A glutamate stands out at this site on a lumazine-binding protein from Pseudomonas: it is the last of three consecutive acidic residues in a loop. Nearby lie hydrophobic strand residues and an arginine-rich stretch at the end of a helix.

Target sequence: MSTPKSELLKVIQRYFDALYFGRSDWFNEIFHAEARLFSSTDDEFIMLDLPLYLERITRREAPAQRNDPRVDEIISLEMPTPTTAHVRVRDLYLPQSFVDDMTLIFLGDTWKIVSKVWHYEAA

The binder is an antibody Fv, which starts as: VH: EVQLVQSGAEVKKPGESLKISCKGSGYTFTYSYIGWVRQMPGKGLEWMGDILPLTLKAYYSEKFKVQVTISADKSISTAYLQWSSLKASDTAMYYCARRTVTTFIGDDYWGQGTLVTVSS VL: DIVMTQTPLSLSVTPGQPASISCRSSQSVYNVQGFYNLHWYLQKPGQSPQLLIYEASFRYEGVPDRFSGSGSGTDFTLKISRVEAEDVGVYYCMQKLKMRKTFGQGTKVEIK

Predicted structure:
């Protein structure tokens, strides 16, 4: 029997796997089509929509192709309402470690990521 | 269609002030850096600085940061390059270029250039 | 600041022959997202610069496929497989790392 939290954790696991294997098709499944992605690391403002993010994932070398280690950490997970969630994760794209701050909405029968804000530092 | 239109050529004397402009159209002006590039006669390209109109923060090359002021007026989609006191060595072609925050392509659209001539 | 060094500074090419331009940075221009912050521009006589190649190897929209970029780390190359008359001009590499931009000196390409 699936619960709202178990469904959210499945989406987060798919997120980690999509990152590691460079699967833009998996990202397309778990992100809302109108999602926005932001960063101001190194004092440079970046604002992506989903199509551009998927293109970057497709074009870059995936961590799996390099046999990189994985961290895949959930730093925090909050579900204050039946339709809203906030998840903060740590993941690797060497030589950097990323913290990804994500807001999700429950829509239809699944959780979708509507925003991602990231910051990176040397791993 | 994206366009950057620069103000017309200028003939000035040393010590005079000058403000040249770069007007953007066909895109969301505030979501692009506008950069200024100098080209002295017969020389290569030199980056002077960028501005992000969204924040009005300017980023300067160390060489130029005390020589010019970069600003923008987002209400009219225009960026500016300004000198308080021109020198003959400021004689050059000046280009603006934009780089959107929504892509990693770099400076994909350039203005037509503004020729500044400073002679005594 | 990162210094960008281009070689050669001038190149005279018979039409239809290949051309190759090197650009070397004084330090790595690696983007933390797995790309290089290295771009190539062409300035045709009397014109504004135009983007050719971004992130070392990707052709900008509308750029003919006879142009290609390659390289990694600090060493980058722009190749023109068959030079045409419209390719005359000055080619610049440019890096952008941490909101600081540096152009190479330029490589003048002429038809002989």

All structures and effects on binding described here come from computational prediction, and none from an experiment. Numbering runs sequentially along each chain. Binder residues are labelled VH or VL, and unlabelled residues belong to the target. Each variant is compared with the working design, the best one so far.

## VL Lys96His

VL Lys96, in CDR-L3, forms a salt bridge with the target's loop glutamate, Glu44. Swapping it for histidine weakens predicted binding, so the lysine stays. Histidine hardly reaches Glu44, probably because it is shorter and mostly uncharged.

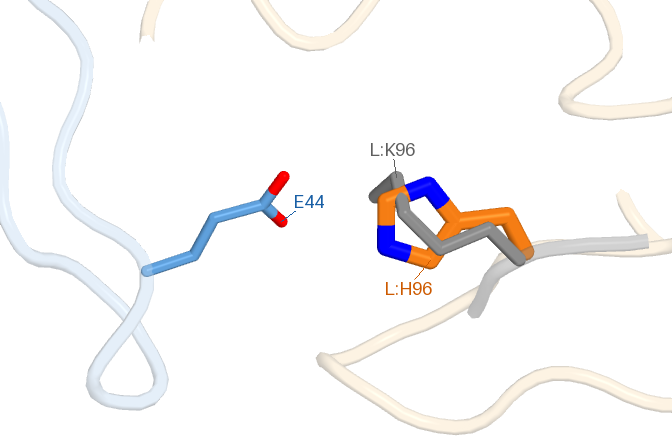
VL Lys96His beside Glu44, with the old side chain gray, the new one orange and the target blue. Each close-up shows one of several predicted models, with close polar atoms joined by dashes; some don't hold up in repeat predictions, and the text doesn't count them.

## VL Gln33Glu

VL Gln33, in CDR-L1, only brushes Arg56, Arg60, Tyr93 and Trp118. In the VL Gln33Glu variant, the binder's modelled hold on the target is stronger, and this becomes the working design. The glutamate forms a salt bridge with Arg56 and rests against Phe98. Since the shape hardly changes, the gain likely comes from placing a negative charge near the target's arginines.

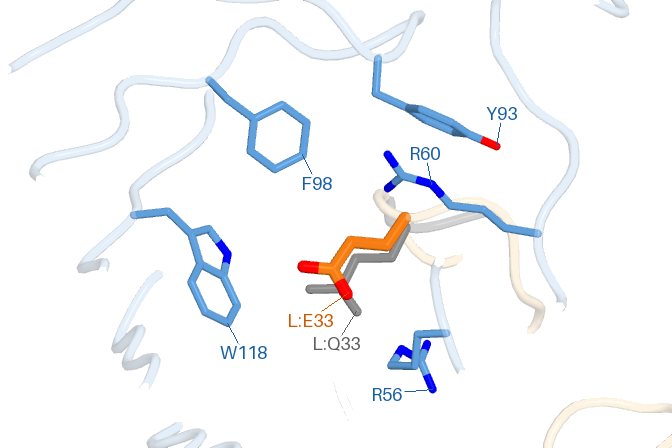
VL Gln33Glu among Arg56, Arg60, Tyr93, Phe98 and Trp118.

## VL Phe35Gln

Let's talk about VL Phe35Gln, which replaces a CDR-L1 ring lying against Arg56, Arg59 and Arg60. It is predicted to hurt binding and is set aside. Glutamine hydrogen-bonds to the backbone of Arg59 but gives up the packing. Arginines offer flat faces and hydrocarbon stems to an aromatic ring, and the hydrogen bond apparently cannot replace that contact.

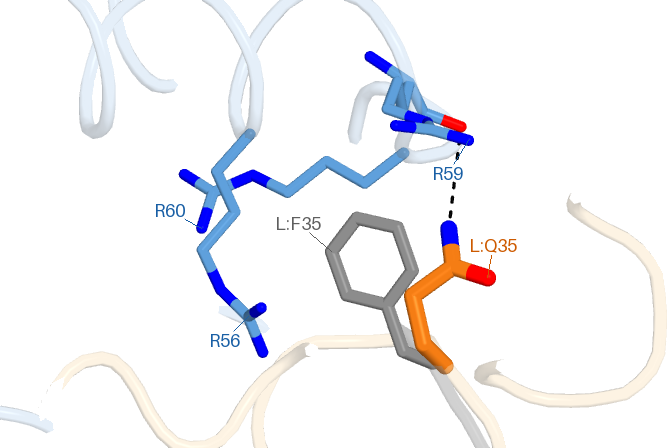
VL Phe35Gln with Arg56, Arg59 and Arg60.

## VL Phe35Trp

The same phenylalanine, nestled against those arginines, now gives way to a larger aromatic. With VL Phe35Trp, the binder ends up binding worse in the model, so phenylalanine remains. Tryptophan still meets Arg56 and Arg60 but no longer lies against Arg59, suggesting that ring size and shape matter here.

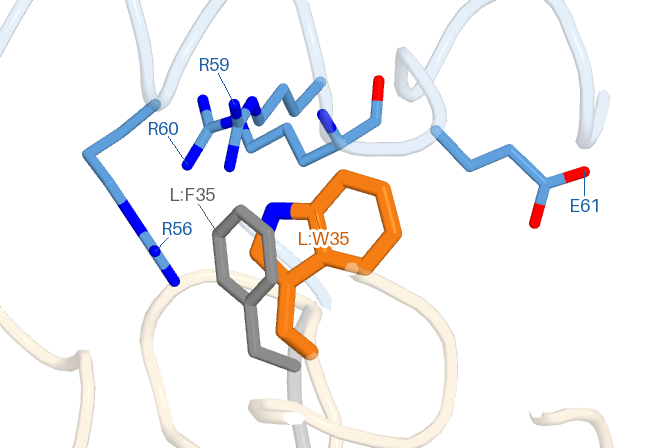
VL Phe35Trp with Arg56, Arg59, Arg60 and Glu61.

## VH Lys57Tyr

VH Lys57, in CDR-H2, leans on Asp43 and forms a salt bridge with it. When VH Lys57Tyr is introduced, the computed complex is about as tight as before, and the swap is not kept. Tyrosine finds no stable contact, while VL Asn31 gains hydrogen bonds to Gln96 and Tyr120. Either this salt bridge contributes little or shifts elsewhere offset its loss.

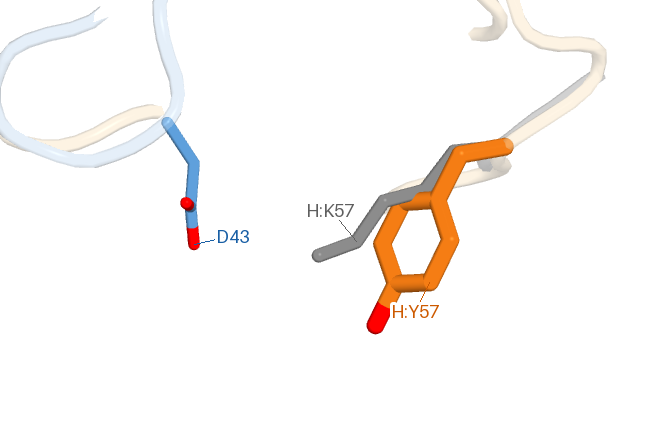
VH Lys57Tyr beside Asp43.

## VH Tyr33Arg

VH Tyr33, in CDR-H1, sits against Glu44 and hydrogen-bonds to the backbone of Phe45. VH Tyr33Arg has essentially no effect on predicted binding, and tyrosine is retained. Arginine pairs with the charge of Glu44 and bonds to the Asp43 backbone, while VH Tyr59 shifts its hydrogen bond from that backbone to the Asp43 side chain. One grip on the loop seems to substitute for another.

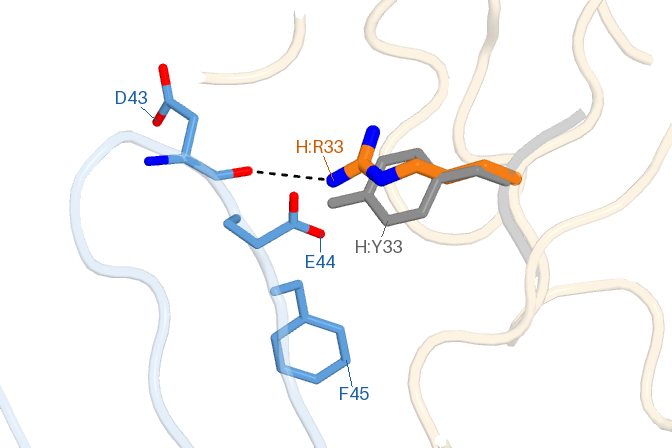
VH Tyr33Arg with Asp43, Glu44 and Phe45.

## VH Arg99His

VH Arg99, in CDR-H3, also makes a salt bridge with Glu44. In the VH Arg99His variant, the binder's hold is predicted to be weaker, so arginine stays. Histidine only grazes Glu44. As at VL position 96, the target's glutamate appears to need a long, positively charged partner.

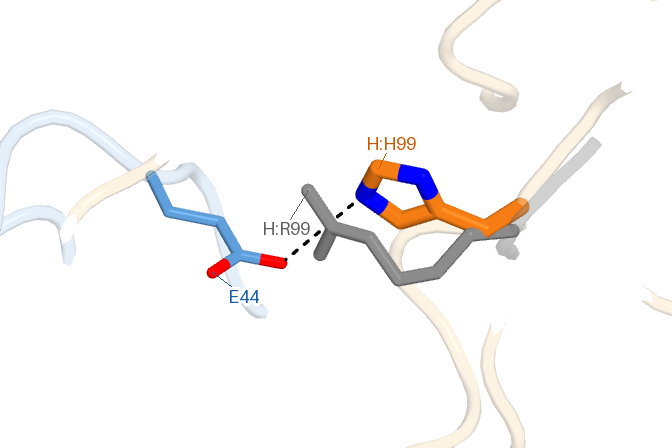
VH Arg99His beside Glu44.

## VH Tyr33Ile

Consider VH Tyr33Ile, which removes the ring against Glu44 and the hydroxyl that can bond to the Phe45 backbone. It hurts modelled binding and is dropped. Isoleucine makes no lasting target contact, and VH Tyr59 loses its bond to the Asp43 backbone. Tyrosine and arginine can both reach the loop and donate a hydrogen bond, which may be what this position requires.

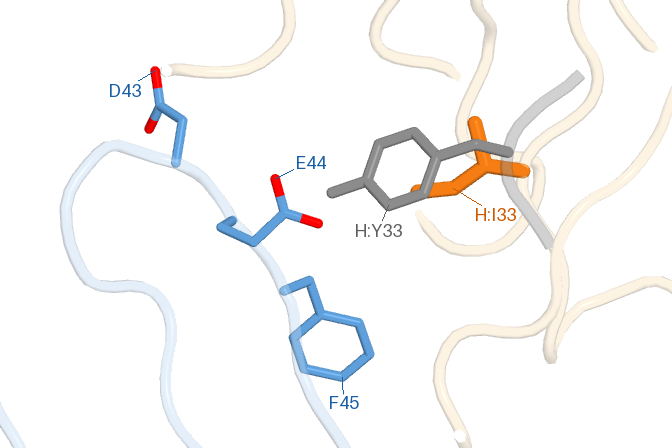
VH Tyr33Ile with Asp43, Glu44 and Phe45.

## VL Met99Ile

VL Met99, in CDR-L3, lies against Glu44. With isoleucine in its place, the binder is expected to end up binding worse, and methionine is kept. Contact with Glu44 nearly vanishes and VL Tyr30 comes off Pro95, although VL Lys98 gains a salt bridge with Asp42. Methionine's longer, flexible chain probably follows the loop better than a branched one.

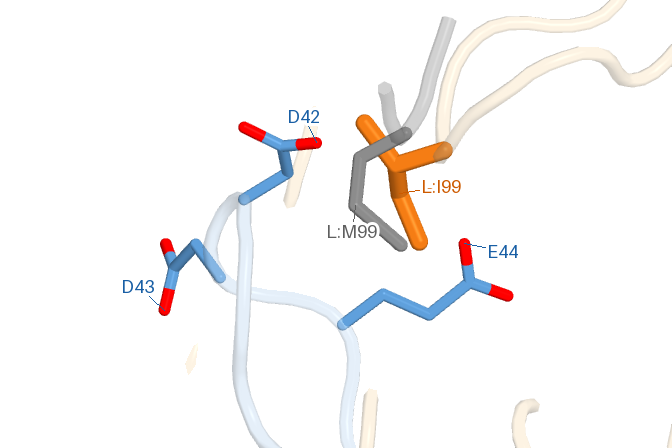
VL Met99Ile with Asp42, Asp43 and Glu44.

## VL Phe35Arg

This swap returns to the VL Phe35 ring and its neighbours Arg56, Arg59 and Arg60. When VL Phe35Arg is introduced, the predicted complex is weaker, and the working design stands. The new arginine touches Arg59 and bonds to its backbone, but loses the packing against Arg56 and Arg60. Charge repulsion may contribute, though what all three replacements share is incomplete coverage of the cluster.

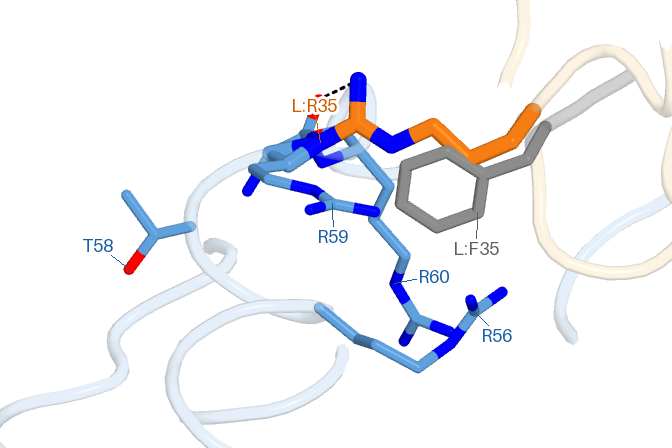
VL Phe35Arg with Arg56, Thr58, Arg59 and Arg60.

## VL Val32Phe

VL Val32, in CDR-L1, contacts Gln96 and Tyr120 on the target's strands. VL Val32Phe improves computed binding and joins the working design. The ring leaves Gln96, keeps Tyr120 and reaches Ile46, Phe98 and Trp118. It likely covers a hydrophobic, largely aromatic patch that valine is too small to span.

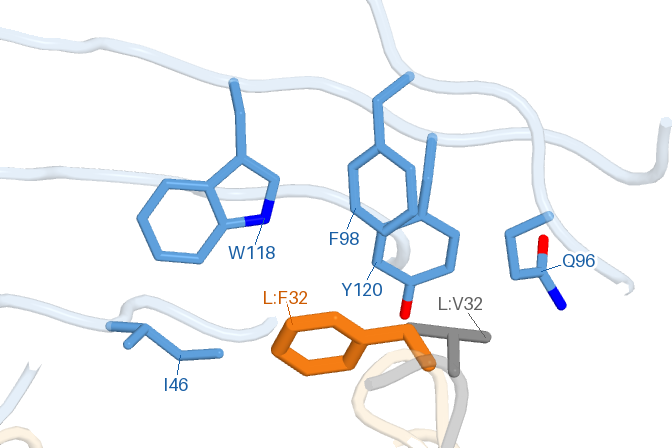
VL Val32Phe among Ile46, Gln96, Phe98, Trp118 and Tyr120.

## VH Phe104Tyr

VH Phe104, in CDR-H3, nestles against Ile46, Leu48 and Arg56. In the VH Phe104Tyr variant, the modelled hold is about unchanged, so phenylalanine stays. Tyrosine keeps Arg56 but trades the strand residues for Leu52 on the helix, apparently an even exchange.

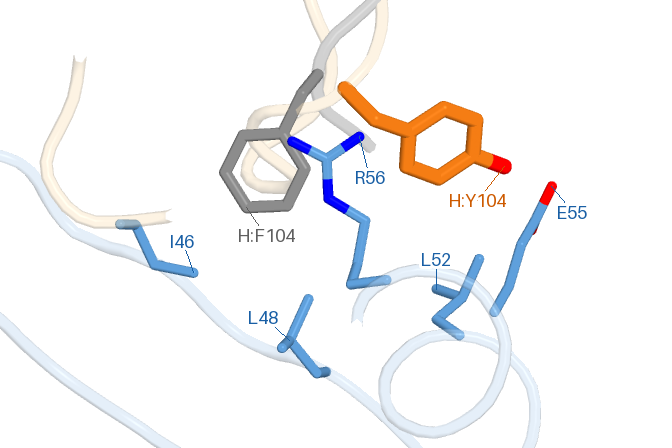
VH Phe104Tyr with Ile46, Leu48, Leu52, Glu55 and Arg56.

## VH Tyr33Arg with VL Phe32 in place

Let's revisit VH Tyr33Arg in the current working design, where the tyrosine still bonds to the Phe45 backbone. It makes no appreciable difference to predicted binding and is not carried forward. Arginine again takes over the Asp43 backbone bond from VH Tyr59, this time without a salt bridge to Glu44. That suggests reaching the loop's backbone matters more here than charge.

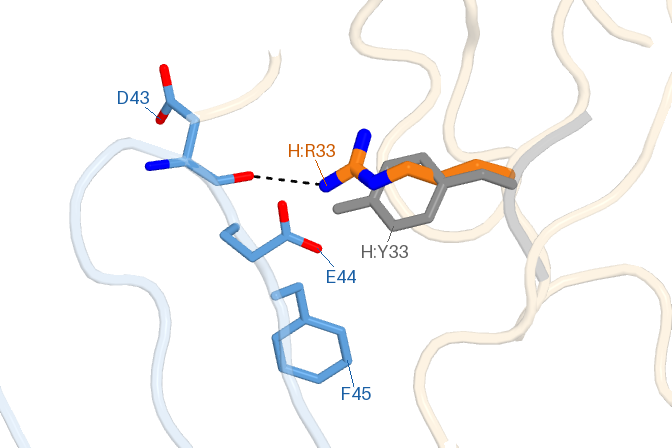
VH Tyr33Arg beside Asp43, Glu44 and Phe45.

## VL Gly34Met

VL Gly34, in CDR-L1, makes only glancing contact with Tyr93. As for VL Gly34Met, the binder ends up binding about as well as before in the model, and glycine remains. Methionine settles against Tyr93 and Pro95, and VL Glu33 adds a salt bridge with Arg60. These added contacts do not explain why nothing is gained.

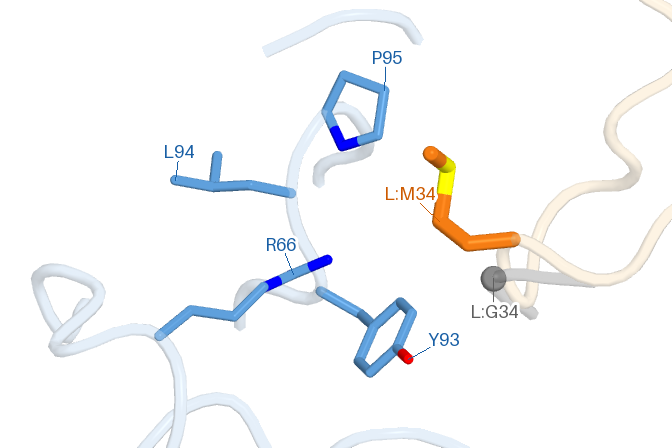
VL Gly34Met with Arg66, Tyr93, Leu94 and Pro95.

## VL Asn31Tyr

VL Asn31, also in CDR-L1, scarcely meets Arg56. When VL Asn31Tyr is introduced, the complex is predicted to be tighter, and the swap is kept. Tyrosine hydrogen-bonds to Glu44 and, through its own backbone, to Gln96. Around it, VL Glu33 moves its salt bridge from Arg56 to Arg60, VL Phe32 leaves Ile46, and VH Thr103 meets Leu52. The longer side chain may help by linking CDR-L1 to the acidic loop, though these rearrangements could contribute too.

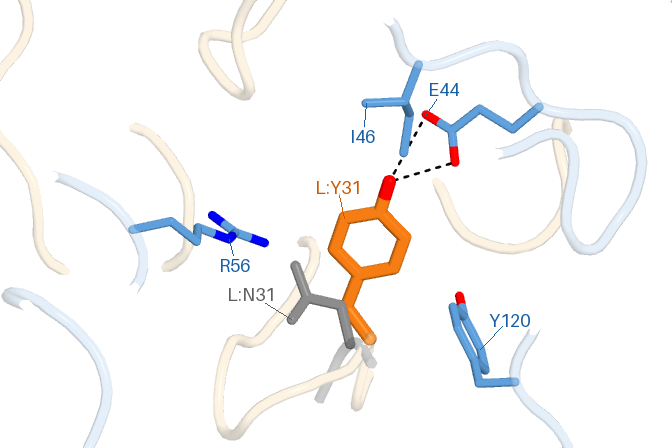
VL Asn31Tyr with Glu44, Ile46, Arg56 and Tyr120.

## What the target asks of a binder

The best design of the series carries VL Asn31Tyr + VL Val32Phe + VL Gln33Glu, and its predicted binding is far better than that of the start.

Its sequence is: VH: EVQLVQSGAEVKKPGESLKISCKGSGYTFTYSYIGWVRQMPGKGLEWMGDILPLTLKAYYSEKFKVQVTISADKSISTAYLQWSSLKASDTAMYYCARRTVTTFIGDDYWGQGTLVTVSS VL: DIVMTQTPLSLSVTPGQPASISCRSSQSVYYFEGFYNLHWYLQKPGQSPQLLIYEASFRYEGVPDRFSGSGSGTDFTLKISRVEAEDVGVYYCMQKLKMRKTFGQGTKVEIK

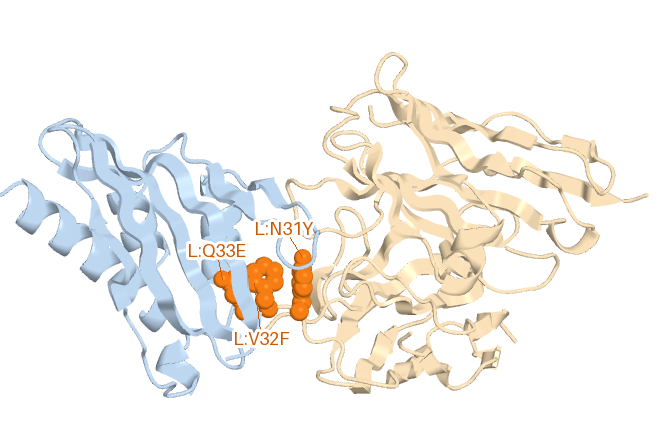
The whole complex, with the target pale blue, the binder pale orange and the side chains that differ from the start as orange spheres.

At the acidic loop, the predictions favor long cationic side chains at VL 96 and VH 99 to pair with Glu44, a flexible methionine at VL 99, and a far-reaching hydrogen-bond donor, tyrosine or arginine, at VH 33. VH Leu52, VH Leu54 and VH Val101 cover Phe45, and the last also pairs backbones with Met47, though no variant tests these positions.

In CDR-L1, they favor tyrosine at VL 31 to reach Glu44, phenylalanine at VL 32 against Phe98, Trp118 and Tyr120, glutamate at VL 33 beside the arginines, and phenylalanine at VL 35 across Arg56, Arg59 and Arg60. There is some latitude elsewhere, with tyrosine tolerated at VH 57 or VH 104 and methionine at VL 34.

The predictions argue against histidine in place of either charged partner of Glu44, isoleucine at VH 33 or VL 99, and glutamine, tryptophan or arginine at VL 35.